The target is a bacterial cobalamin biosynthesis precorrin-8X methylmutase CobH/CbiC domain-containing protein.

Target sequence: MTGNGLSKLPVTGSAIEELSHRIIDRRLDSEKLPPEKHAVYRRIIHSTADFSFIDSLRIHDNAIEAGIKALRQGAPIICDVYMVAAGITRTAKEKICCINDPQVINRAKEEGCTRAAAAVIHLADRIAGSIFVVGNAPTALWKLMEIIQNGCRAPALIVGLPVGFVGAHESKTALWKSGLCCITNESPRGGSPAAAAAVNALALLAKQNIQDVKNPVPGA

Starting nanobody, numbered sequentially along the chain: QVQLVESGGGSVQAGGSLRLSCAASGYTKNIIAMAWFRQAPGKGDERVAVIWRVGAYTNYADSVKGRFTISQDNAKNTVYLQMNSLKPEDTALYYCASISSSSPPLEFGNWGQGTQVTVSS

The predicted pose of the binder on its target:
Amino acid sequence: MTGNGLSKLPVTGSAIEELSHRIIDRRLDSEKLPPEKHAVYRRIIHSTADFSFIDSLRIHDNAIEAGIKALRQGAPIICDVYMVAAGITRTAKEKICCINDPQVINRAKEEGCTRAAAAVIHLADRIAGSIFVVGNAPTALWKLMEIIQNGCRAPALIVGLPVGFVGAHESKTALWKSGLCCITNESPRGGSPAAAAAVNALALLAKQNIQDVKNPVPGA
Amino acid sequence: QVQLVESGGGSVQAGGSLRLSCAASGYTKNIIAMAWFRQAPGKGDERVAVIWRVGAYTNYADSVKGRFTISQDNAKNTVYLQMNSLKPEDTALYYCASISSSSPPLEFGNWGQGTQVTVSS
Repeated sequence: MTGNGLSKLPVTGSAIEELSHRIIDRRLDSEKLPPEKHAVYRRIIHSTADFSFIDSLRIHDNAIEAGIKALRQGAPIICDVYMVAAGITRTAKEKICCINDPQVINRAKEEGCTRAAAAVIHLADRIAGSIFVVGNAPTALWKLMEIIQNGCRAPALIVGLPVGFVGAHESKTALWKSGLCCITNESPRGGSPAAAAAVNALALLAKQNIQDVKNPVPGA
Repeated sequence: QVQLVESGGGSVQAGGSLRLSCAASGYTKNIIAMAWFRQAPGKGDERVAVIWRVGAYTNYADSVKGRFTISQDNAKNTVYLQMNSLKPEDTALYYCASISSSSPPLEFGNWGQGTQVTVSS
């Protein structure tokens, strides 16, 4: 590639980000997504640099509306690991992660389960109406679905994007097929950046007003 | 720890049916999935069917789809494999395994001893 190719590239940081967003949007345009879904896909792909989410993401019809409503109403955001909580930067709403609480550690020992699963049990009284975010541990997602099946009231939205070769993909498929209101993907891929990005996209959408309908997704 | 005991194996003519059982005992409350594997003579292990406790989600090997059905009775901590339209190539030692949520990474960490299935032509 000689000088002609280089002369077409942007030379500033904001221009480089604009090119990156255009690349993502060009790949998404063929999917014909509604603007709010497009915003969620774009932010997840941007944060992960992973276009495979185009094919693997599964967003229930009411998920974006439920997430926006929950954020506007001040619902707590429950996170499986601190990295997810730290990555949720577009809202000041309460973020709860109890993975290192002494009571959770003790419950994990008593139950013979992971701390992630024990944290779900510990937070059962806070789950109804929350945004429950799983960005790492498939055992958190499995336990959440189990306690809902056994009578715990569901979150307003589950962002179920755990990662791993065994159990993560299956937990997300089970979540999708359960009919619970969720954003998930049918793949071993996932992770804290993807889960945080989903919530950040919803937080930005929740801040929009009537003028924002005419200017959707400002740089998000 | 979890112990897994298979039963229901035996000999059957091609086209016949068998139902295998795998009973789990011990510390079973953290089991999240159970599976059937088989090892045919001179071949490696094949994962035949998996059932996940939540939602009863199942997966099957292509070689058995439409002929085999995995199911569970959580009250008895037992999974079953209904094997219909059996073929001689289904001859194998069938054994069960479980995944527990006791430690990452998730893997099949408990294994049964197996039950022999022989399908004669």

All structures and mutation effects described here are computational predictions, not measurements.

## Mutant 1: Ile32Leu and Trp52Tyr

The binder's Ile32, in CDR1, rests against target Trp142, while Trp52, in CDR2, contacts target Trp142, Gly167 and Glu170. With Ile32Leu and Trp52Tyr, the binder is predicted to bind more tightly, and this mutant becomes the current lead. Both new residues keep the same partners, though binder Ser101 loses contact with target Thr139. The fit around Trp142 may improve, but neither mutation can be credited alone.

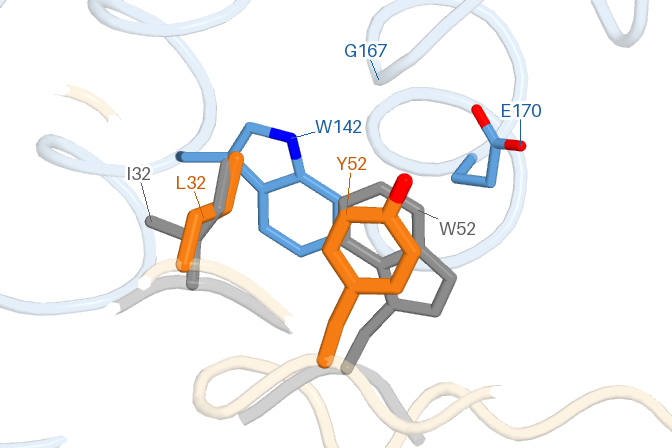
Trp52Tyr and Ile32Leu are shown with target Trp142, Gly167 and Glu170, with old side chains gray, new ones orange and target residues blue. Throughout, dashed lines are the polar contacts of just the one model drawn; the discussion ignores those that don't recur across predictions.

## Mutant 2: Tyr57Phe

In the current lead, CDR2 residue Tyr57 lies against target Glu170 and Thr173. The Tyr57Phe mutant is predicted to bind less strongly, so tyrosine stays. Phenylalanine touches the same residues, leaving the decline unexplained by contacts, although a hydroxyl may suit this polar surface.

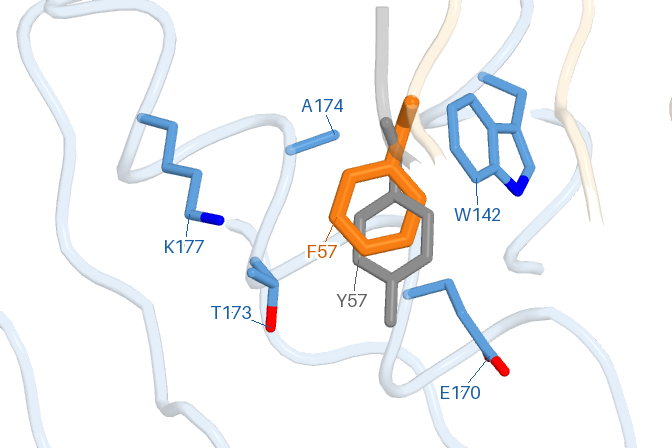
Tyr57Phe is shown with target Trp142, Glu170, Thr173, Ala174 and Lys177.

## Mutant 3: Glu107Leu

Glu107, in CDR3, only grazes target Val166. Swapped into the current lead, Glu107Leu severely impairs predicted binding and is dropped. The mutant cannot be placed reliably on the target. So faint an original contact does not explain this, and the glutamate may instead support the loop's shape.

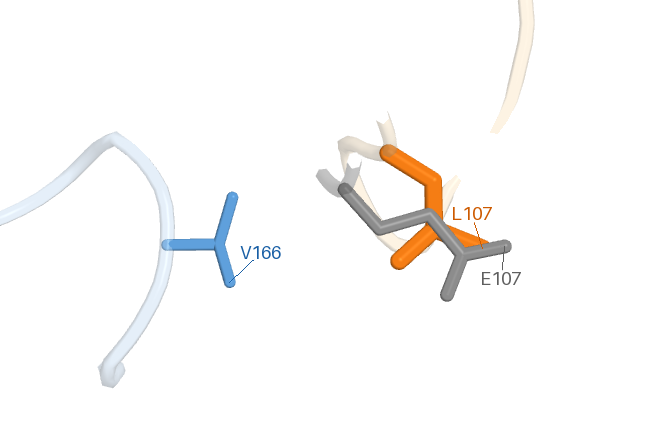
Glu107Leu is shown with target Val166.

## Mutant 4: Val54Tyr

Val54, in CDR2, sits against Trp142, Met145 and Glu146 on a target helix. When Val54Tyr is modeled, it appears to weaken binding greatly, and valine is retained. Tyrosine still touches Trp142 and Glu146 but trades Met145 for Gln149. The ring is probably too large for the hydrophobic spot that valine fills.

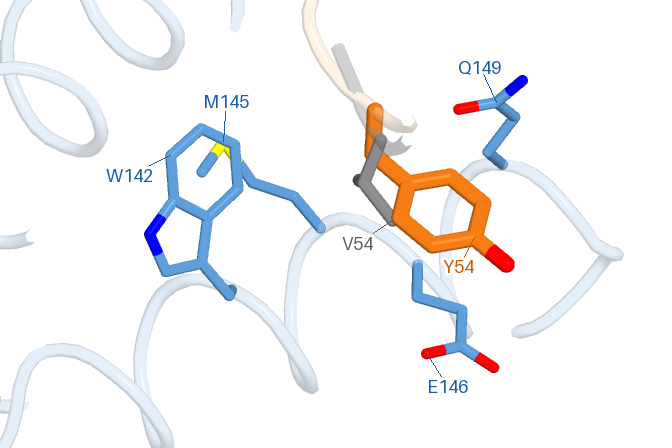
Val54Tyr is shown with target Trp142, Met145, Glu146 and Gln149.

## Mutant 5: Lys29Glu

Lys29, in CDR1, lies against target Glu111. The Lys29Glu mutant's predicted affinity sinks far below that of the current lead, which is unchanged. No dependable binding arrangement emerges. The likely cause is repulsion, since the mutation puts a negative charge beside the target's Glu110 and Glu111.

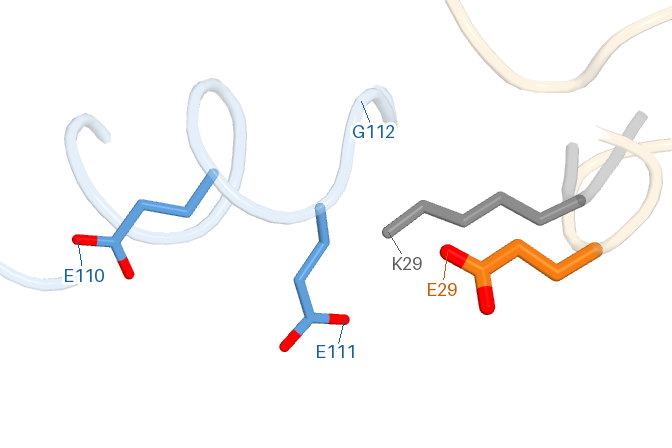
Lys29Glu is shown with target Glu110, Glu111 and Gly112.

## Mutant 6: Leu32Phe and Pro104Ala

The binder's Leu32 contacts target Trp142, and Pro104, in CDR3, brushes target Thr114. For predicted binding, Leu32Phe with Pro104Ala is highly detrimental, and neither is kept. The complex is too uncertain for contacts to be assigned. Phenylalanine may crowd Trp142, or alanine may loosen CDR3, but these effects cannot be separated.

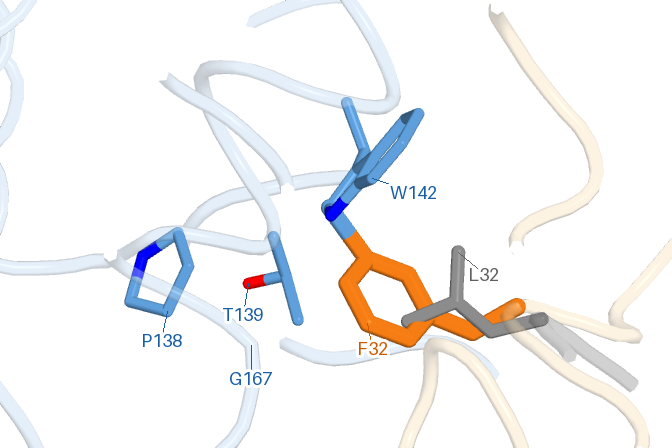
Leu32Phe is shown with target Pro138, Thr139, Trp142 and Gly167.

## Mutant 7: Ser101Tyr

Ser101, in CDR3, forms a backbone-to-backbone hydrogen bond with Thr114 in a target loop. With Ser101Tyr, the binder is predicted to bind far more tightly, making this the current lead. The backbone bond persists, while tyrosine lies against target Cys113, Thr139, Trp142 and Lys143 and hydrogen-bonds to Glu146. Its ring probably fills space between loop and helix that serine leaves empty, with the hydroxyl reaching a polar partner. The gain comes despite binder Lys29 losing its packing against target Glu111, and binder Ser102 its hydrogen bond to the target's Gly112 backbone.

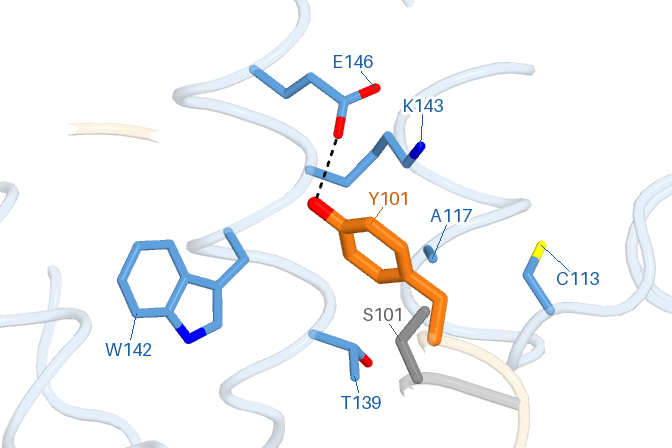
Ser101Tyr is shown with target Cys113, Ala117, Thr139, Trp142, Lys143 and Glu146.

## Mutant 8: Ser102Leu

The neighboring CDR3 residue, Ser102, lightly touches target Gly112, Cys113 and Thr114. The Ser102Leu mutant is computed to bind much less strongly than the current lead and is set aside. Leucine rests against Gly112 alone. A bulky hydrophobic group may fit poorly this close to the target loop.

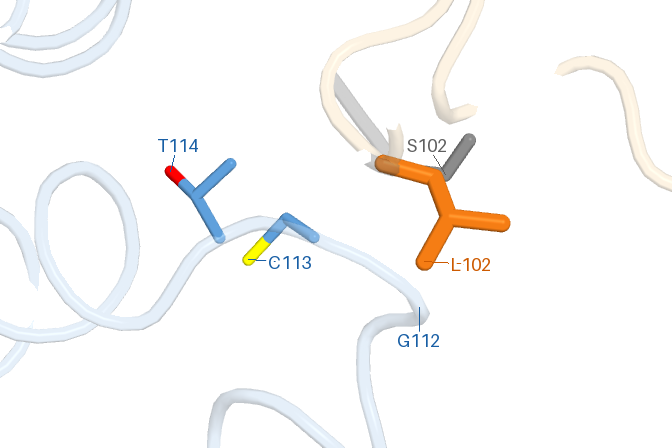
Ser102Leu is shown with target Gly112, Cys113 and Thr114.

## Mutant 9: Tyr101Arg

The binder's Tyr101 contacts target Cys113, Thr139, Trp142 and Lys143 and hydrogen-bonds to Thr114 and Glu146. Introducing Tyr101Arg sharply impairs predicted binding, so tyrosine remains. The mutant has no trustworthy placement on the target. Arginine could in principle pair with Glu146, but it probably cannot reproduce the ring's packing, and it brings positive charge near Lys143.

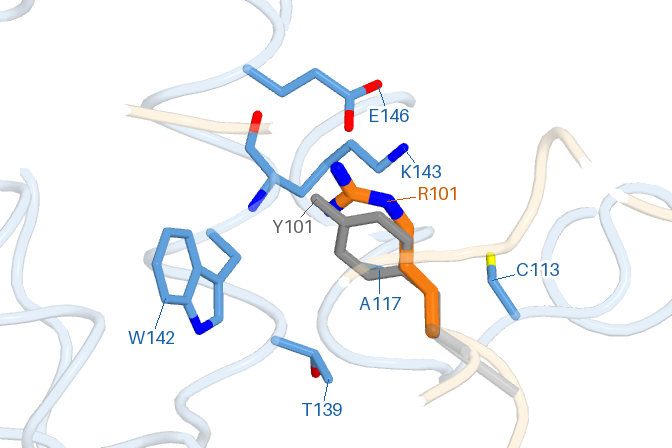
Tyr101Arg, laid onto the earlier design's pose, is shown with target Cys113, Ala117, Thr139, Trp142, Lys143 and Glu146.

## Mutant 10: Pro105Asn

Pro105, in CDR3, makes no consistent contact with the target. In the model, Pro105Asn appears to enhance binding, and the mutant becomes the current lead. Asparagine itself only skims target Phe165. Elsewhere, the binder's framework Arg47 gains a salt bridge with target Glu170, Tyr52 hydrogen-bonds to the same glutamate, and Tyr57 meets target Ala174, while Leu106 loses contact with target Val166. The benefit is probably indirect, with removal of the rigid proline letting the binder settle differently.

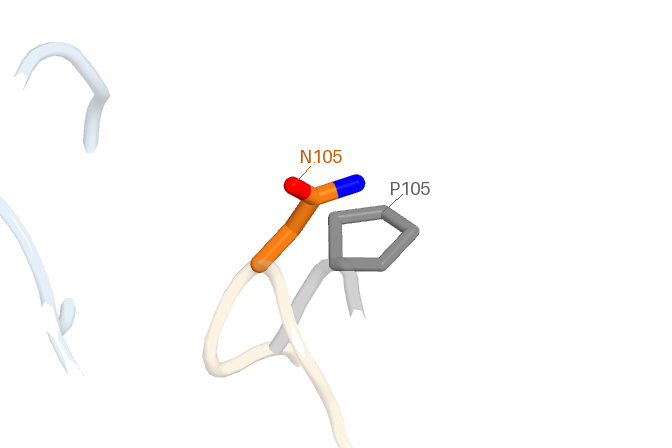
Pro105Asn is shown with no target residue close enough to be drawn.

## Mutant 11: Leu32Arg

Leu32, in CDR1, sits against target Trp142. The Leu32Arg mutant's predicted affinity falls far below that of the current lead, and leucine is kept. Its position on the target is unresolved. A long, charged side chain probably suits this hydrophobic site poorly, whereas isoleucine and leucine are both accommodated.

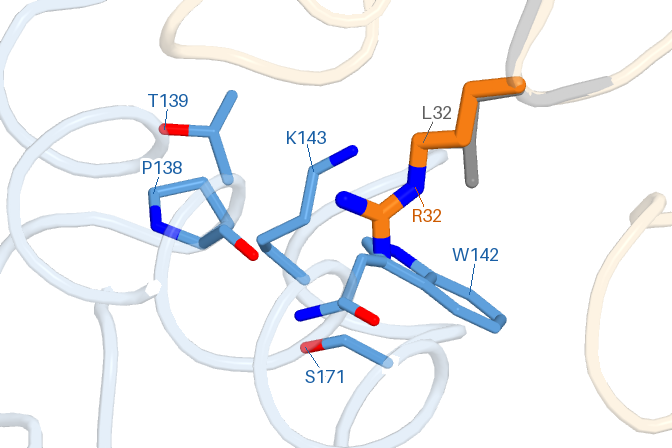
Leu32Arg, laid onto the earlier design's pose, is shown with target Pro138, Thr139, Trp142, Lys143 and Ser171.

## Mutant 12: Gly55Ser and Tyr101Asn

The backbone of Gly55, in CDR2, hydrogen-bonds to target Gln149. Binder Tyr101 now lies against target Thr139, Trp142, Lys143 and Glu146, with hydrogen bonds to Glu146 and the backbones of Thr114 and Trp142. Together, Gly55Ser and Tyr101Asn are predicted to be very detrimental to binding, and both are discarded. No reliable complex is obtained. Asparagine lacks tyrosine's ring and reach, and serine may strain the CDR2 backbone, so either could be responsible.

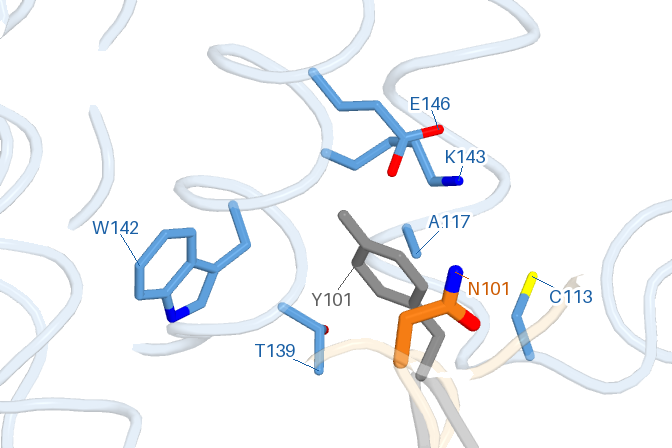
Tyr101Asn, laid onto the earlier design's pose, is shown with target Cys113, Ala117, Thr139, Trp142, Lys143 and Glu146.

## Mutant 13: Tyr52Glu and Asn59Trp

In CDR2, Tyr52 contacts target Trp142 and Glu170 and hydrogen-bonds to the latter, which Asn59 just reaches. With Tyr52Glu and Asn59Trp, the binder is expected to bind far less tightly, so the current lead stands. The model finds no convincing way to seat it. Glutamate removes an aromatic partner for Trp142 and may repel Glu170, though the bulk of the new tryptophan could also be at fault.

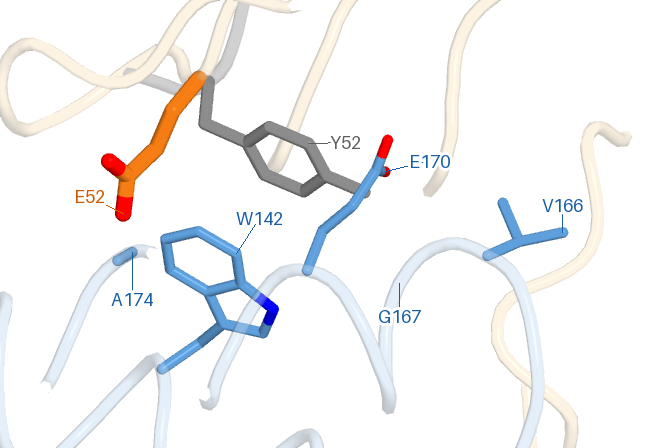
Tyr52Glu, laid onto the earlier design's pose, is shown with target Trp142, Val166, Gly167, Glu170 and Ala174.

## Mutant 14: Leu106Asp

Leu106, in CDR3, covers target Pro138, Thr139, Trp142 and Gly167. The Leu106Asp mutant is predicted to bind less strongly and is not carried forward. Aspartate hydrogen-bonds to Trp142 and still touches Gly167, but loses Pro138 and Thr139. The bonds from binder Arg47 and Tyr52 to target Glu170 also disappear. The new hydrogen bond probably cannot offset these losses and the cost of placing charge on a largely nonpolar patch.

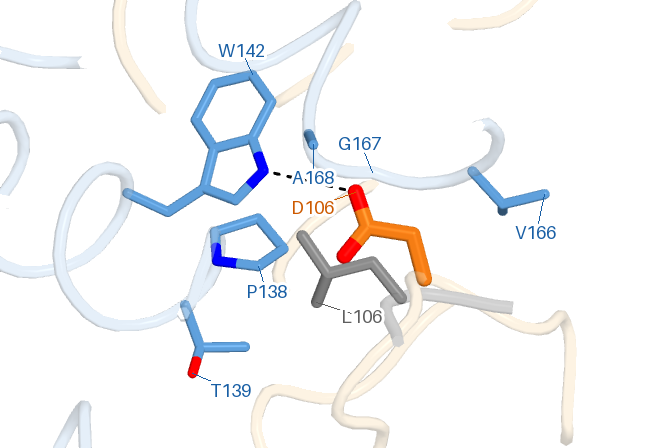
Leu106Asp is shown with target Pro138, Thr139, Trp142, Val166, Gly167 and Ala168.

## Mutant 15: Lys29Arg

In the current lead, Lys29 again lies against target Glu111 and forms a salt bridge with it. Substituting arginine leaves predicted binding essentially unaltered, and lysine stays. Arg29 keeps the salt bridge and hydrogen-bonds to the backbone of target Glu110. Together with Lys29Glu, this suggests that charge matters more here than exact shape.

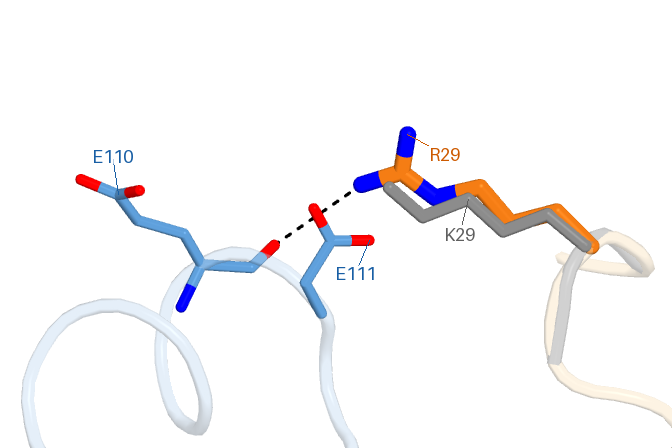
Lys29Arg is shown with target Glu110 and Glu111.

## Mutant 16: Tyr101Gly

The binder's Tyr101 links target Thr114 to the helix bearing Thr139, Trp142, Lys143 and Glu146. As modeled, Tyr101Gly appears to impair binding severely and is dropped. Glycine only brushes target Cys113, Thr114 and Thr139. Binder Ser102 gains contact with Cys113, but Lys29 and Asn30 lose their bonds to target Glu111, and Leu106 parts from target Trp142. The tyrosine thus seems both to fill its own site and to steady surrounding contacts.

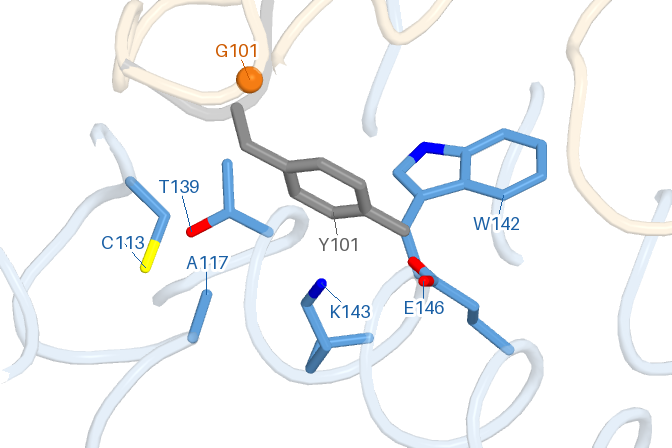
Tyr101Gly is shown with target Cys113, Ala117, Thr139, Trp142, Lys143 and Glu146.

## Mutant 17: Arg53Tyr

Arg53, in CDR2, makes only marginal contact with target Gln149. The Arg53Tyr mutant's predicted affinity stays about level with the current lead, so arginine is retained. Tyrosine is equally distant from close packing with Gln149, while binder Tyr52 gains contact with target Gly167. This side chain probably contributes little to the interface.

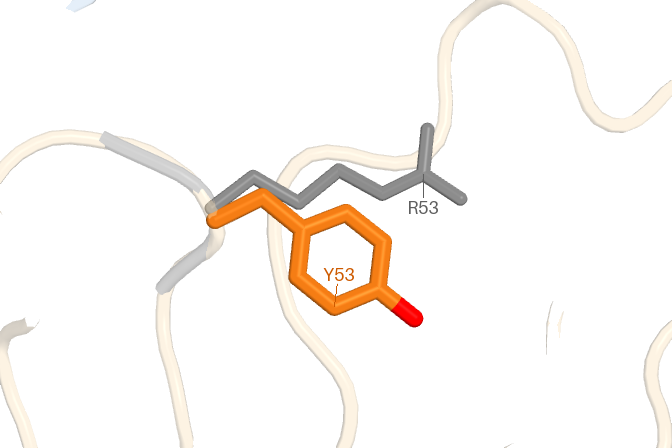
Arg53Tyr is shown with no target residue close enough to be drawn.

## Final design

The best design is mutant 10, which carries Ile32Leu, Trp52Tyr, Ser101Tyr and Pro105Asn. It is predicted to bind far better than the starting nanobody, with a confidently modeled interface.

Final sequence: QVQLVESGGGSVQAGGSLRLSCAASGYTKNILAMAWFRQAPGKGDERVAVIYRVGAYTNYADSVKGRFTISQDNAKNTVYLQMNSLKPEDTALYYCASISYSSPNLEFGNWGQGTQVTVSS

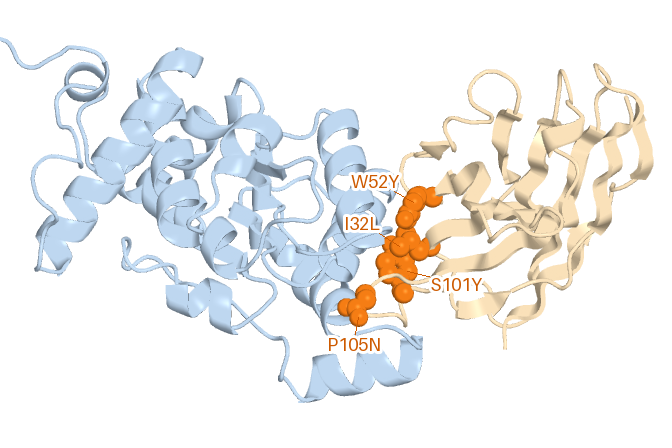
The final complex is shown with the target pale blue, the binder pale orange and side chains that differ from the start as orange spheres.

## What the target favors

The predictions favor a binder that surrounds target Trp142 with aliphatic side chains at positions 32, 54 and 106 and aromatic ones at 52 and 101. Tyr101 gives the largest gain, combining ring packing with a hydrogen bond to target Glu146 while its backbone pairs with Thr114.

Around this core, the target's glutamates favor complementary partners: lysine or arginine at binder position 29 for Glu111, and Arg47 and Tyr52 for Glu170. Tyrosine is preferred to phenylalanine at 57, and asparagine to proline at 105, while position 53 accepts arginine or tyrosine.

The predictions argue against negative charge at 29 or 106, arginine at 32, bulk at 54 or 102, and replacing Tyr101 with arginine or glycine. Glu107 is also best kept, since a residue that scarcely meets the target can still matter greatly to predicted binding.